Notes on an antibody Fv against an Empedobacter DUF6520 protein

The starting design was an antibody Fv modelled against a DUF6520 family protein from Empedobacter, possibly just one domain of it.

Target: MKTNFKQIILPAVIIMMGTGAAFATNQAKQNESKLAIVPGYIYNTELKSCEEVRMCSTEGNEICTLNDLPTGQQVFDLNNPGEFNTCSTILFKP

Starting design: VH: QVQLVESGGGLVQPGGSLRLSCAASGFTFRYRSMSWVRQAPGKGLEWVSAISDSGDSTYYADSVKGRFTISRDNSKNTLYLQMNSLRAEDTAVYYCARIVKFFRGRILTLVWGQGTLVTVSS VL: QSALTQPASVSGSPGQSITISCTGTSSDIGGGDSVSWYQQHPGKAPKLMIYGVSRRPSGVSNRFSGSKSGNTASLTISGLQAGDEADYYCSSYVSSEKKFVFGTGTKVEIK

Predicted structure:
């Protein structure tokens, strides 16, 4: 009885609290993802260094490319702090 | 292959106006900050102006501020320099340059084309 | 905006090493690592030889090297050859003002 009533109310309360908390959590995560916009790089063979070519996101579900299409040239982050010549860390569409 | 082709130079009288164009290819122009650099005959290099990738931010050397306007059209991959109230000391070869960035924007350099000559003479 | 200071000329014999200085302030050379060097032969556009203080583009000989200490950057050309006779310009970036600045230029002569 108590368990079933709490389970029924808990799902409804969790949905209501979850909706409000998920909304606040989504806004916080969206703000955190907005703060995670970073320069994206492609290796420049003439200058022998990873050149910044656009801004990308550290989070997402689509890769960062020059033309915003999944078939475009992929844009990466630097592999290490201070790295000039290796850029293969995956970044996402901002 | 990256190319920057400047055009629109010529002879103009003091107080006149001229608009330079720079056609860009071989890179994604809309993501690149751009610049103008000039060199008077027999003299050194002088930085003139820069513009952000969107065109929202513009910067000028004190020698041209208020007389020159940098602009861009990202749909045409073209950079512009509108030069007004021209003076004899503006006589120079004008180079279109792209601003190349490394190391999270901590290292910048300029790479430019072959230039176009502007002569301001009465 | 004051130009960066370079000697007007530097000379050397074939096979020698020479060094060109480029002196600025804490706002430019001393304020960051956006130091570049350009070589210009007569009638030609300047060619990028060094960027980021010491980095060489593809096709630039390792006889060209760059460094800096405090507010002074240096370009060293080792094994001088006739083809090195040209004008050389340094540049830096003033991040507080979002502006570039060039040096006064140095003529390298082979004697």

All structures and binding outcomes here came from computation, with no experimental measurement. Numbering is sequential along each chain; binder residues are tagged VH or VL, and untagged residues are the target's.

CDR-H3 lay across the target's strands, with VH Phe102 against Leu47, Ser49, Cys50, Glu51 and Phe84. VH Arg32 and VH Arg98 formed salt bridges with Glu51, VH Arg104 with Asp77, and VH Arg30 with Asp68. CDR-L2 and the framework residue VL Tyr51 ran along Glu46 to Ser49.

Step 1. Bottom line on VH V100K: much poorer predicted binding. In CDR-H3, VH Val100 had packed against Leu47 and Glu51; with lysine, no reliable pose emerged. Despite the nearby acid, a long, charged side chain probably fitted badly where a compact, nonpolar one had sat.

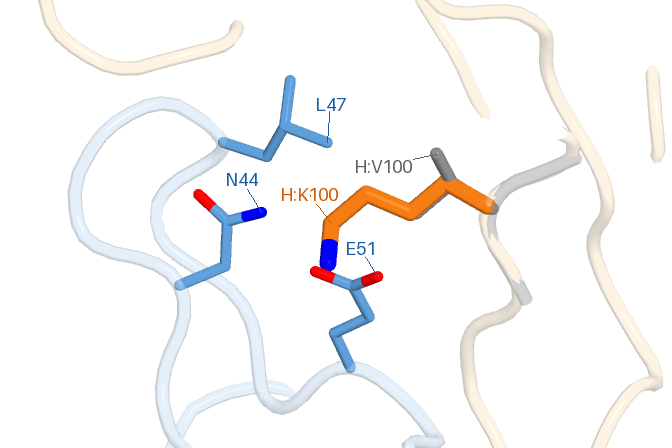
VH V100K overlaid on the earlier pose near Asn44, Leu47 and Glu51, with the old side chain gray, the new one orange and target residues blue. Throughout, dashed lines are the polar contacts of just the one model drawn; the text counts only contacts that most of the models share.

Step 2. In the model, VL P57A made the binder less sticky toward the target. The CDR-L2 proline had rested on Leu47, whereas alanine only grazed Glu46, Leu47 and Lys48. The pose moved, adding contacts elsewhere but taking VH Arg104 off Leu78. Alanine may have offered Leu47 too little nonpolar surface.

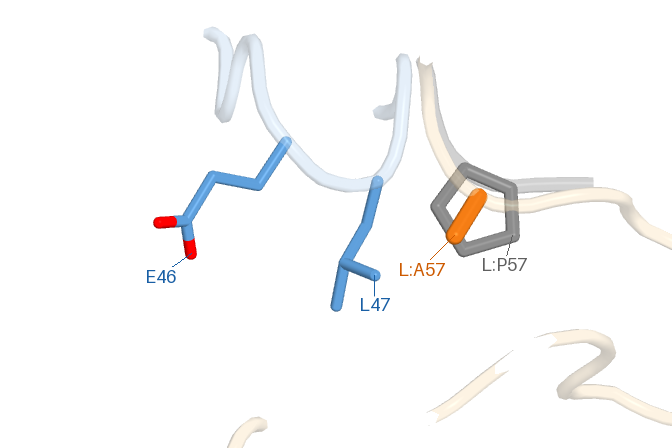
VL P57A near Glu46 and Leu47, with the old binder overlaid on the new pose.

Step 3. Assessed VL S58G; the binder was predicted to underperform the working design. Glycine kept this CDR-L2 position's backbone hydrogen bond to Glu46 but lost serine's packing on Glu46 and Lys48. In the altered pose, VH Gly105 gained a hydrogen bond to Glu52, while VH Arg98 lost its salt bridge to Glu51. Removing the side chain may have loosened the loop.

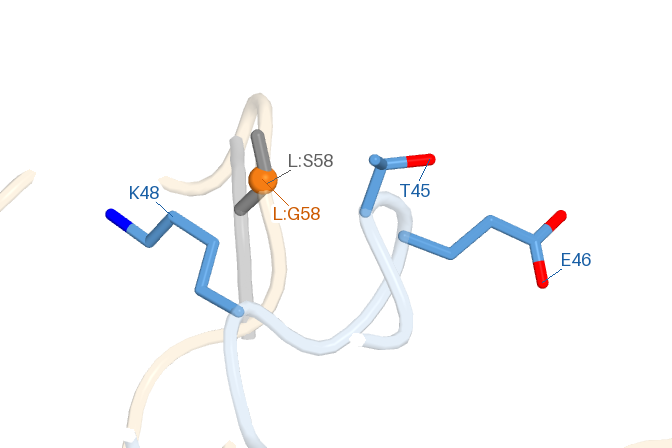
VL S58G beside Thr45, Glu46 and Lys48.

Step 4. The verdict on VH I107D was far weaker computed binding. The CDR-H3 isoleucine had leaned on Phe84, and the aspartate variant could not be placed with confidence. A carboxylate is costly to shield from water and was probably a poor partner for that aromatic ring.

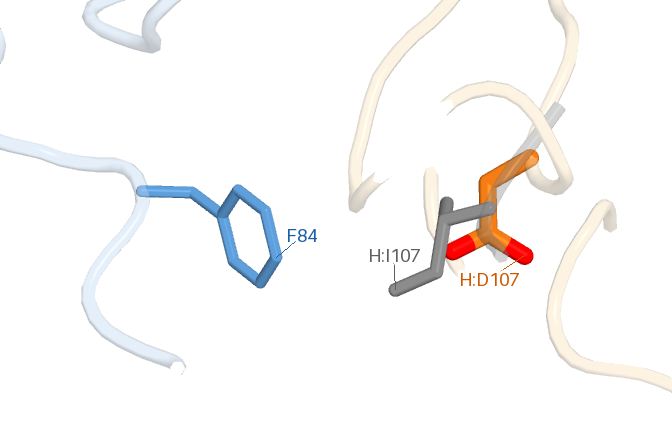
VH I107D beside Phe84.

Step 5. VH S33D rendered the modelled binder stickier, and this variant became the working design. The CDR-H1 serine had made no lasting target contact. In a shifted pose, aspartate touched Met1 and hydrogen-bonded to the Lys2 backbone. That foothold may have helped, although chain ends are often mobile and such contacts deserve caution.

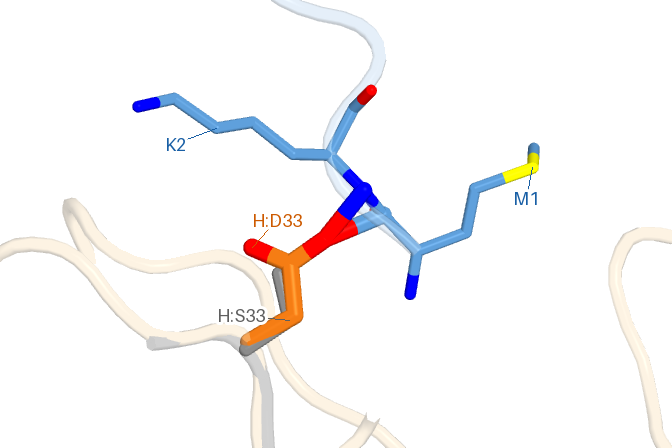
VH S33D with Met1 and Lys2.

Step 6. With VL Y51L, the binder was expected to fall short of the working design. The framework tyrosine had packed on Leu47 and hydrogen-bonded to both its backbone and Ser49. Leucine scarcely reached either residue, and the pose changed. The site seemed to need tyrosine's length and hydroxyl more than a purely nonpolar group.

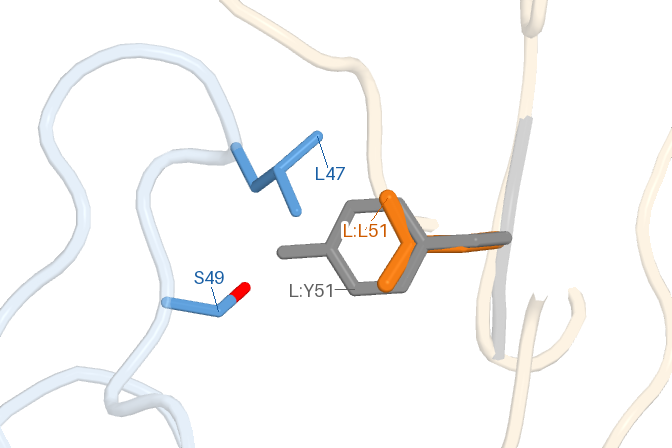
VL Y51L near Leu47 and Ser49, with the old binder overlaid on the new pose.

Step 7. Bottom line on VH F102Y: sharply poorer predicted binding. The CDR-H3 phenylalanine had nestled among Leu47, Ser49, Cys50, Glu51 and Phe84, but tyrosine yielded no dependable pose. The only addition was a hydroxyl, suggesting that this site lacked either room or a hydrogen-bond partner for it.

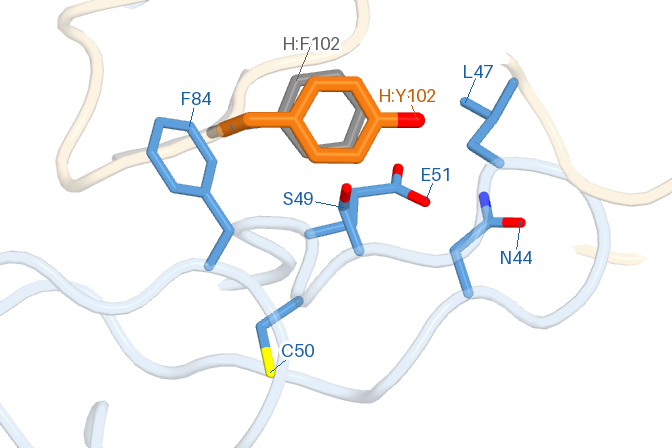
VH F102Y overlaid on the earlier pose, among Asn44, Leu47, Ser49, Cys50, Glu51 and Phe84.

Step 8. VL R55L left the modelled binder about as sticky as before and was not adopted. The CDR-L2 arginine had hydrogen-bonded to Ser49 and the Lys48 backbone while lying against Phe84. Leucine, in a shifted pose, kept only the Phe84 contact, so those hydrogen bonds apparently added little net benefit.

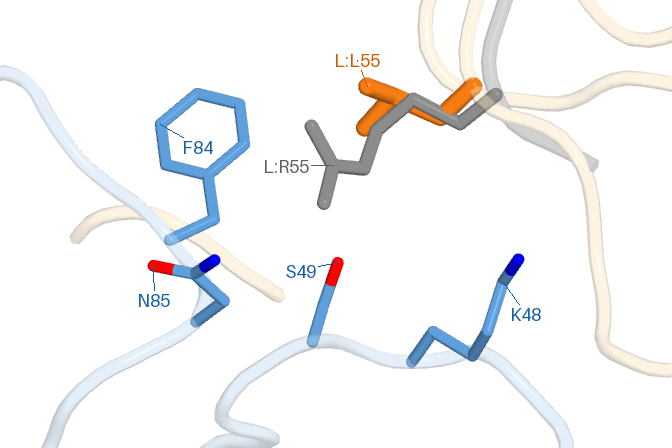
VL R55L near Lys48, Ser49, Phe84 and Asn85.

Step 9. Assessed VH V100N; the binder trailed the working design badly in the prediction. Asparagine packed on Glu51 as valine had, but the pose moved and CDR-H3 lost contacts: VH Phe103 with Gly82, VH Arg104 with Tyr41, and VH Ile107 with Phe84. Taken with the lysine result, this suggested that a small nonpolar residue here helped seat the whole loop.

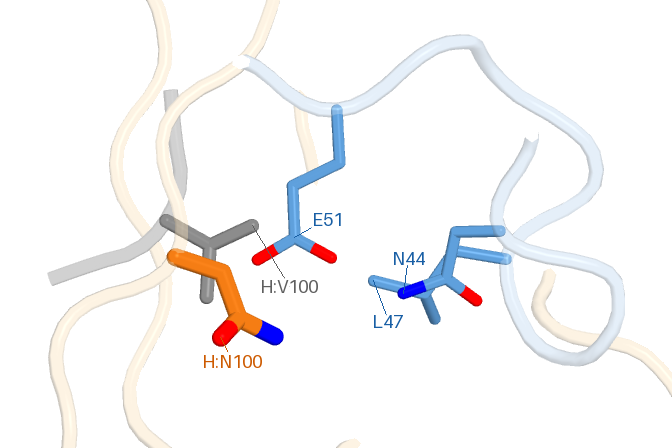
VH V100N near Asn44, Leu47 and Glu51.

Step 10. For VL S34D, the result was poorer computed binding. Neither serine nor aspartate at this CDR-L1 position held a steady target contact. The pose shifted, but the contacts did not explain the decline.

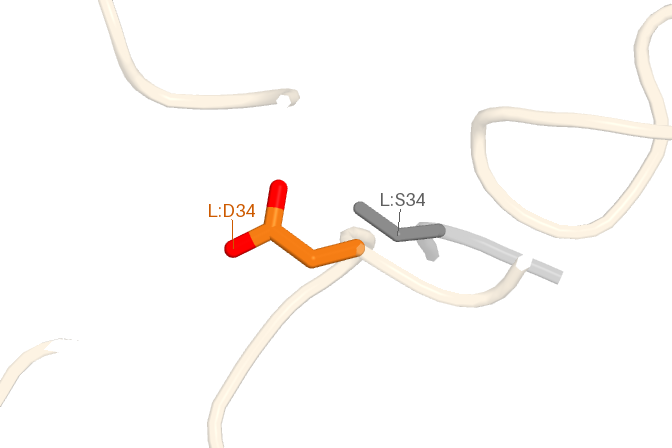
VL S34D, with no target residue close enough to draw.

Step 11. VH F102S made the binder far less sticky in the model. No trustworthy pose replaced the one in which phenylalanine had bridged Leu47, Phe84 and the Ser49 to Glu51 strand. Small, polar serine presumably left that space unfilled.

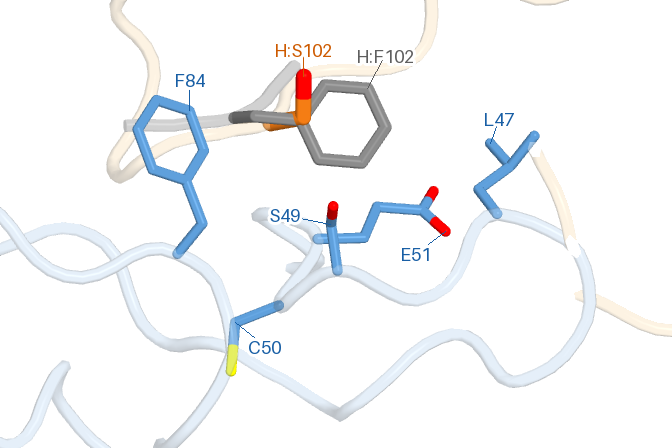
VH F102S overlaid on the earlier pose, among Leu47, Ser49, Cys50, Glu51 and Phe84.

Step 12. On assessing VL P57S, the binder was predicted to lag far behind the working design. Proline's packing on Leu47 gave way to glancing contact with Glu46 and Leu47, and a new contact from VL Leu48 to Leu47 did not compensate. Like alanine, serine lacked the rigid, nonpolar ring, and its polarity may have suited Leu47 even less.

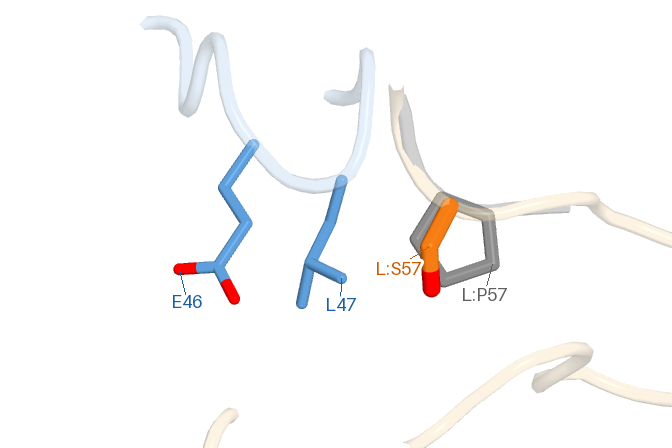
VL P57S beside Glu46 and Leu47.

Step 13. Bottom line on VL R55K: improved predicted binding, so it joined VH S33D in the working design. Like leucine, lysine gave up arginine's hydrogen bonds to Lys48 and Ser49 and stayed against Phe84. Elsewhere, VH Arg32 gained packing on Glu51, and VH Phe103 on Glu83. A slimmer side chain that kept the positive charge may have let the neighbours settle more closely.

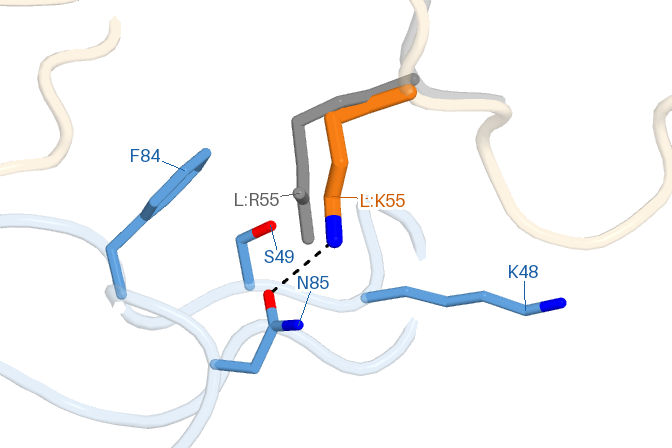
VL R55K near Lys48, Ser49, Phe84 and Asn85.

Step 14. VH F102L rendered the modelled binder less sticky. Of phenylalanine's packing partners, leucine retained only Glu51. The pose moved, and VL Tyr51 traded its hydrogen bond to Ser49 for simple packing. Leucine cost less than tyrosine or serine had, consistent with a site that preferred nonpolar groups and was best filled by a flat ring.

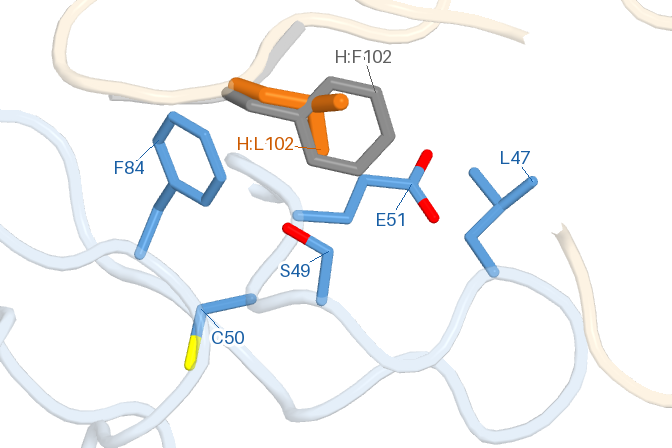
VH F102L among Leu47, Ser49, Cys50, Glu51 and Phe84.

Step 15. Assessed VH L108A; the binder was predicted to outperform the working design, and the edit was carried forward. Neither side chain at this CDR-H3 position steadily touched the target. As the pose adjusted, VH Val100 regained Leu47, VH Arg30 hydrogen-bonded to the Leu66 backbone, and VH Arg32 shifted its packing from Glu51 to Val53. The benefit was probably indirect, with less bulk letting the loop reseat.

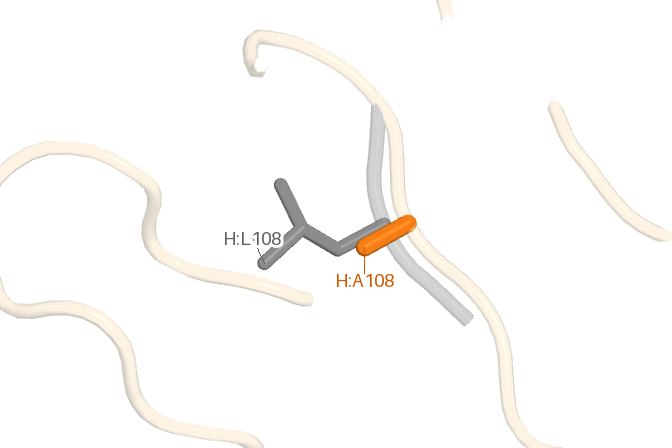
VH L108A, with no target residue close enough to draw.

Step 16. The upshot of VL S58K was essentially unchanged predicted binding, and serine stayed. Lysine lost the hydrogen bond that serine by then made to the Thr45 backbone, but kept both the backbone bond and the packing with Glu46. Set against glycine, this suggested that having a side chain mattered more than which one it was.

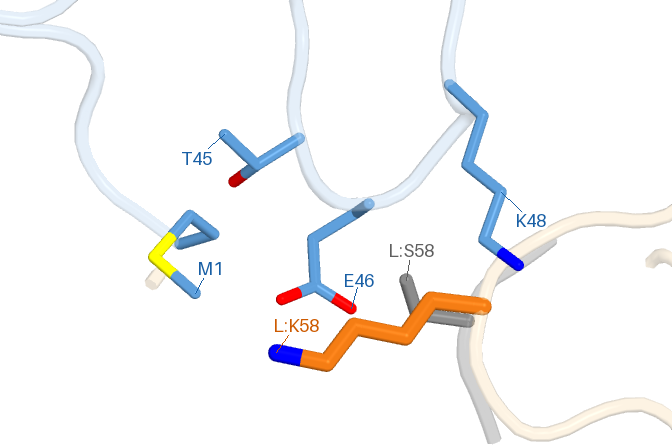
VL S58K near Met1, Thr45, Glu46 and Lys48.

The best design carried VH S33D + VH L108A + VL R55K. Its predicted binding was far better than the starting design's, and its interface was modelled with confidence. The contacts of VH Asp33 with Met1 and Lys2 were no longer part of that interface, leaving the reason for its benefit uncertain.

Final design: VH: QVQLVESGGGLVQPGGSLRLSCAASGFTFRYRDMSWVRQAPGKGLEWVSAISDSGDSTYYADSVKGRFTISRDNSKNTLYLQMNSLRAEDTAVYYCARIVKFFRGRIATLVWGQGTLVTVSS VL: QSALTQPASVSGSPGQSITISCTGTSSDIGGGDSVSWYQQHPGKAPKLMIYGVSKRPSGVSNRFSGSKSGNTASLTISGLQAGDEADYYCSSYVSSEKKFVFGTGTKVEIK

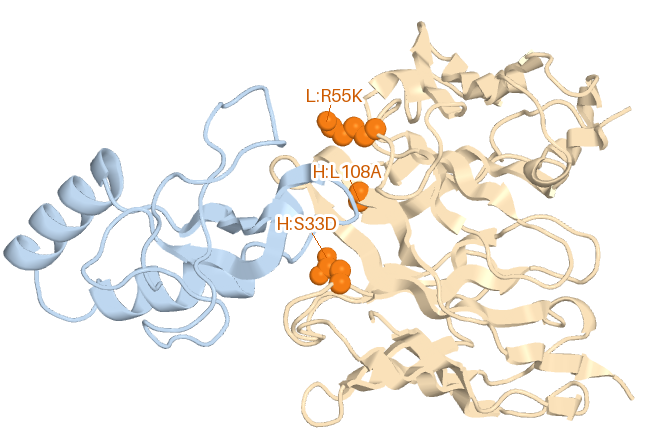
The final complex, with the target pale blue, the binder pale orange and side chains that differ from the start as orange spheres.

For this target, the predictions favored nonpolar cover over Leu47 and Phe84: phenylalanine at VH 102, compact valine at VH 100, isoleucine at VH 107 and proline at VL 57. They also favored tyrosine at VL 51 to hydrogen-bond with Leu47 and Ser49, lysine at VL 55 against Phe84, and a side chain at VL 58 to pack on Glu46. Aspartate at VH 33 and a small residue at VH 108 helped, possibly indirectly.

Around this core, VH Arg32 and VH Arg98 paired with Glu51, VH Lys101 with Glu52, and VH Arg104 with Asp77, while VH Tyr31 covered Val53, Arg54 and Leu66; these positions were never edited. The predictions argued most strongly against polar or charged groups at VH 100, VH 102, VH 107 and VL 57, even a single added hydroxyl. They also disfavored alanine at VL 57, leucine at VH 102 or VL 51, glycine at VL 58 and aspartate at VL 34.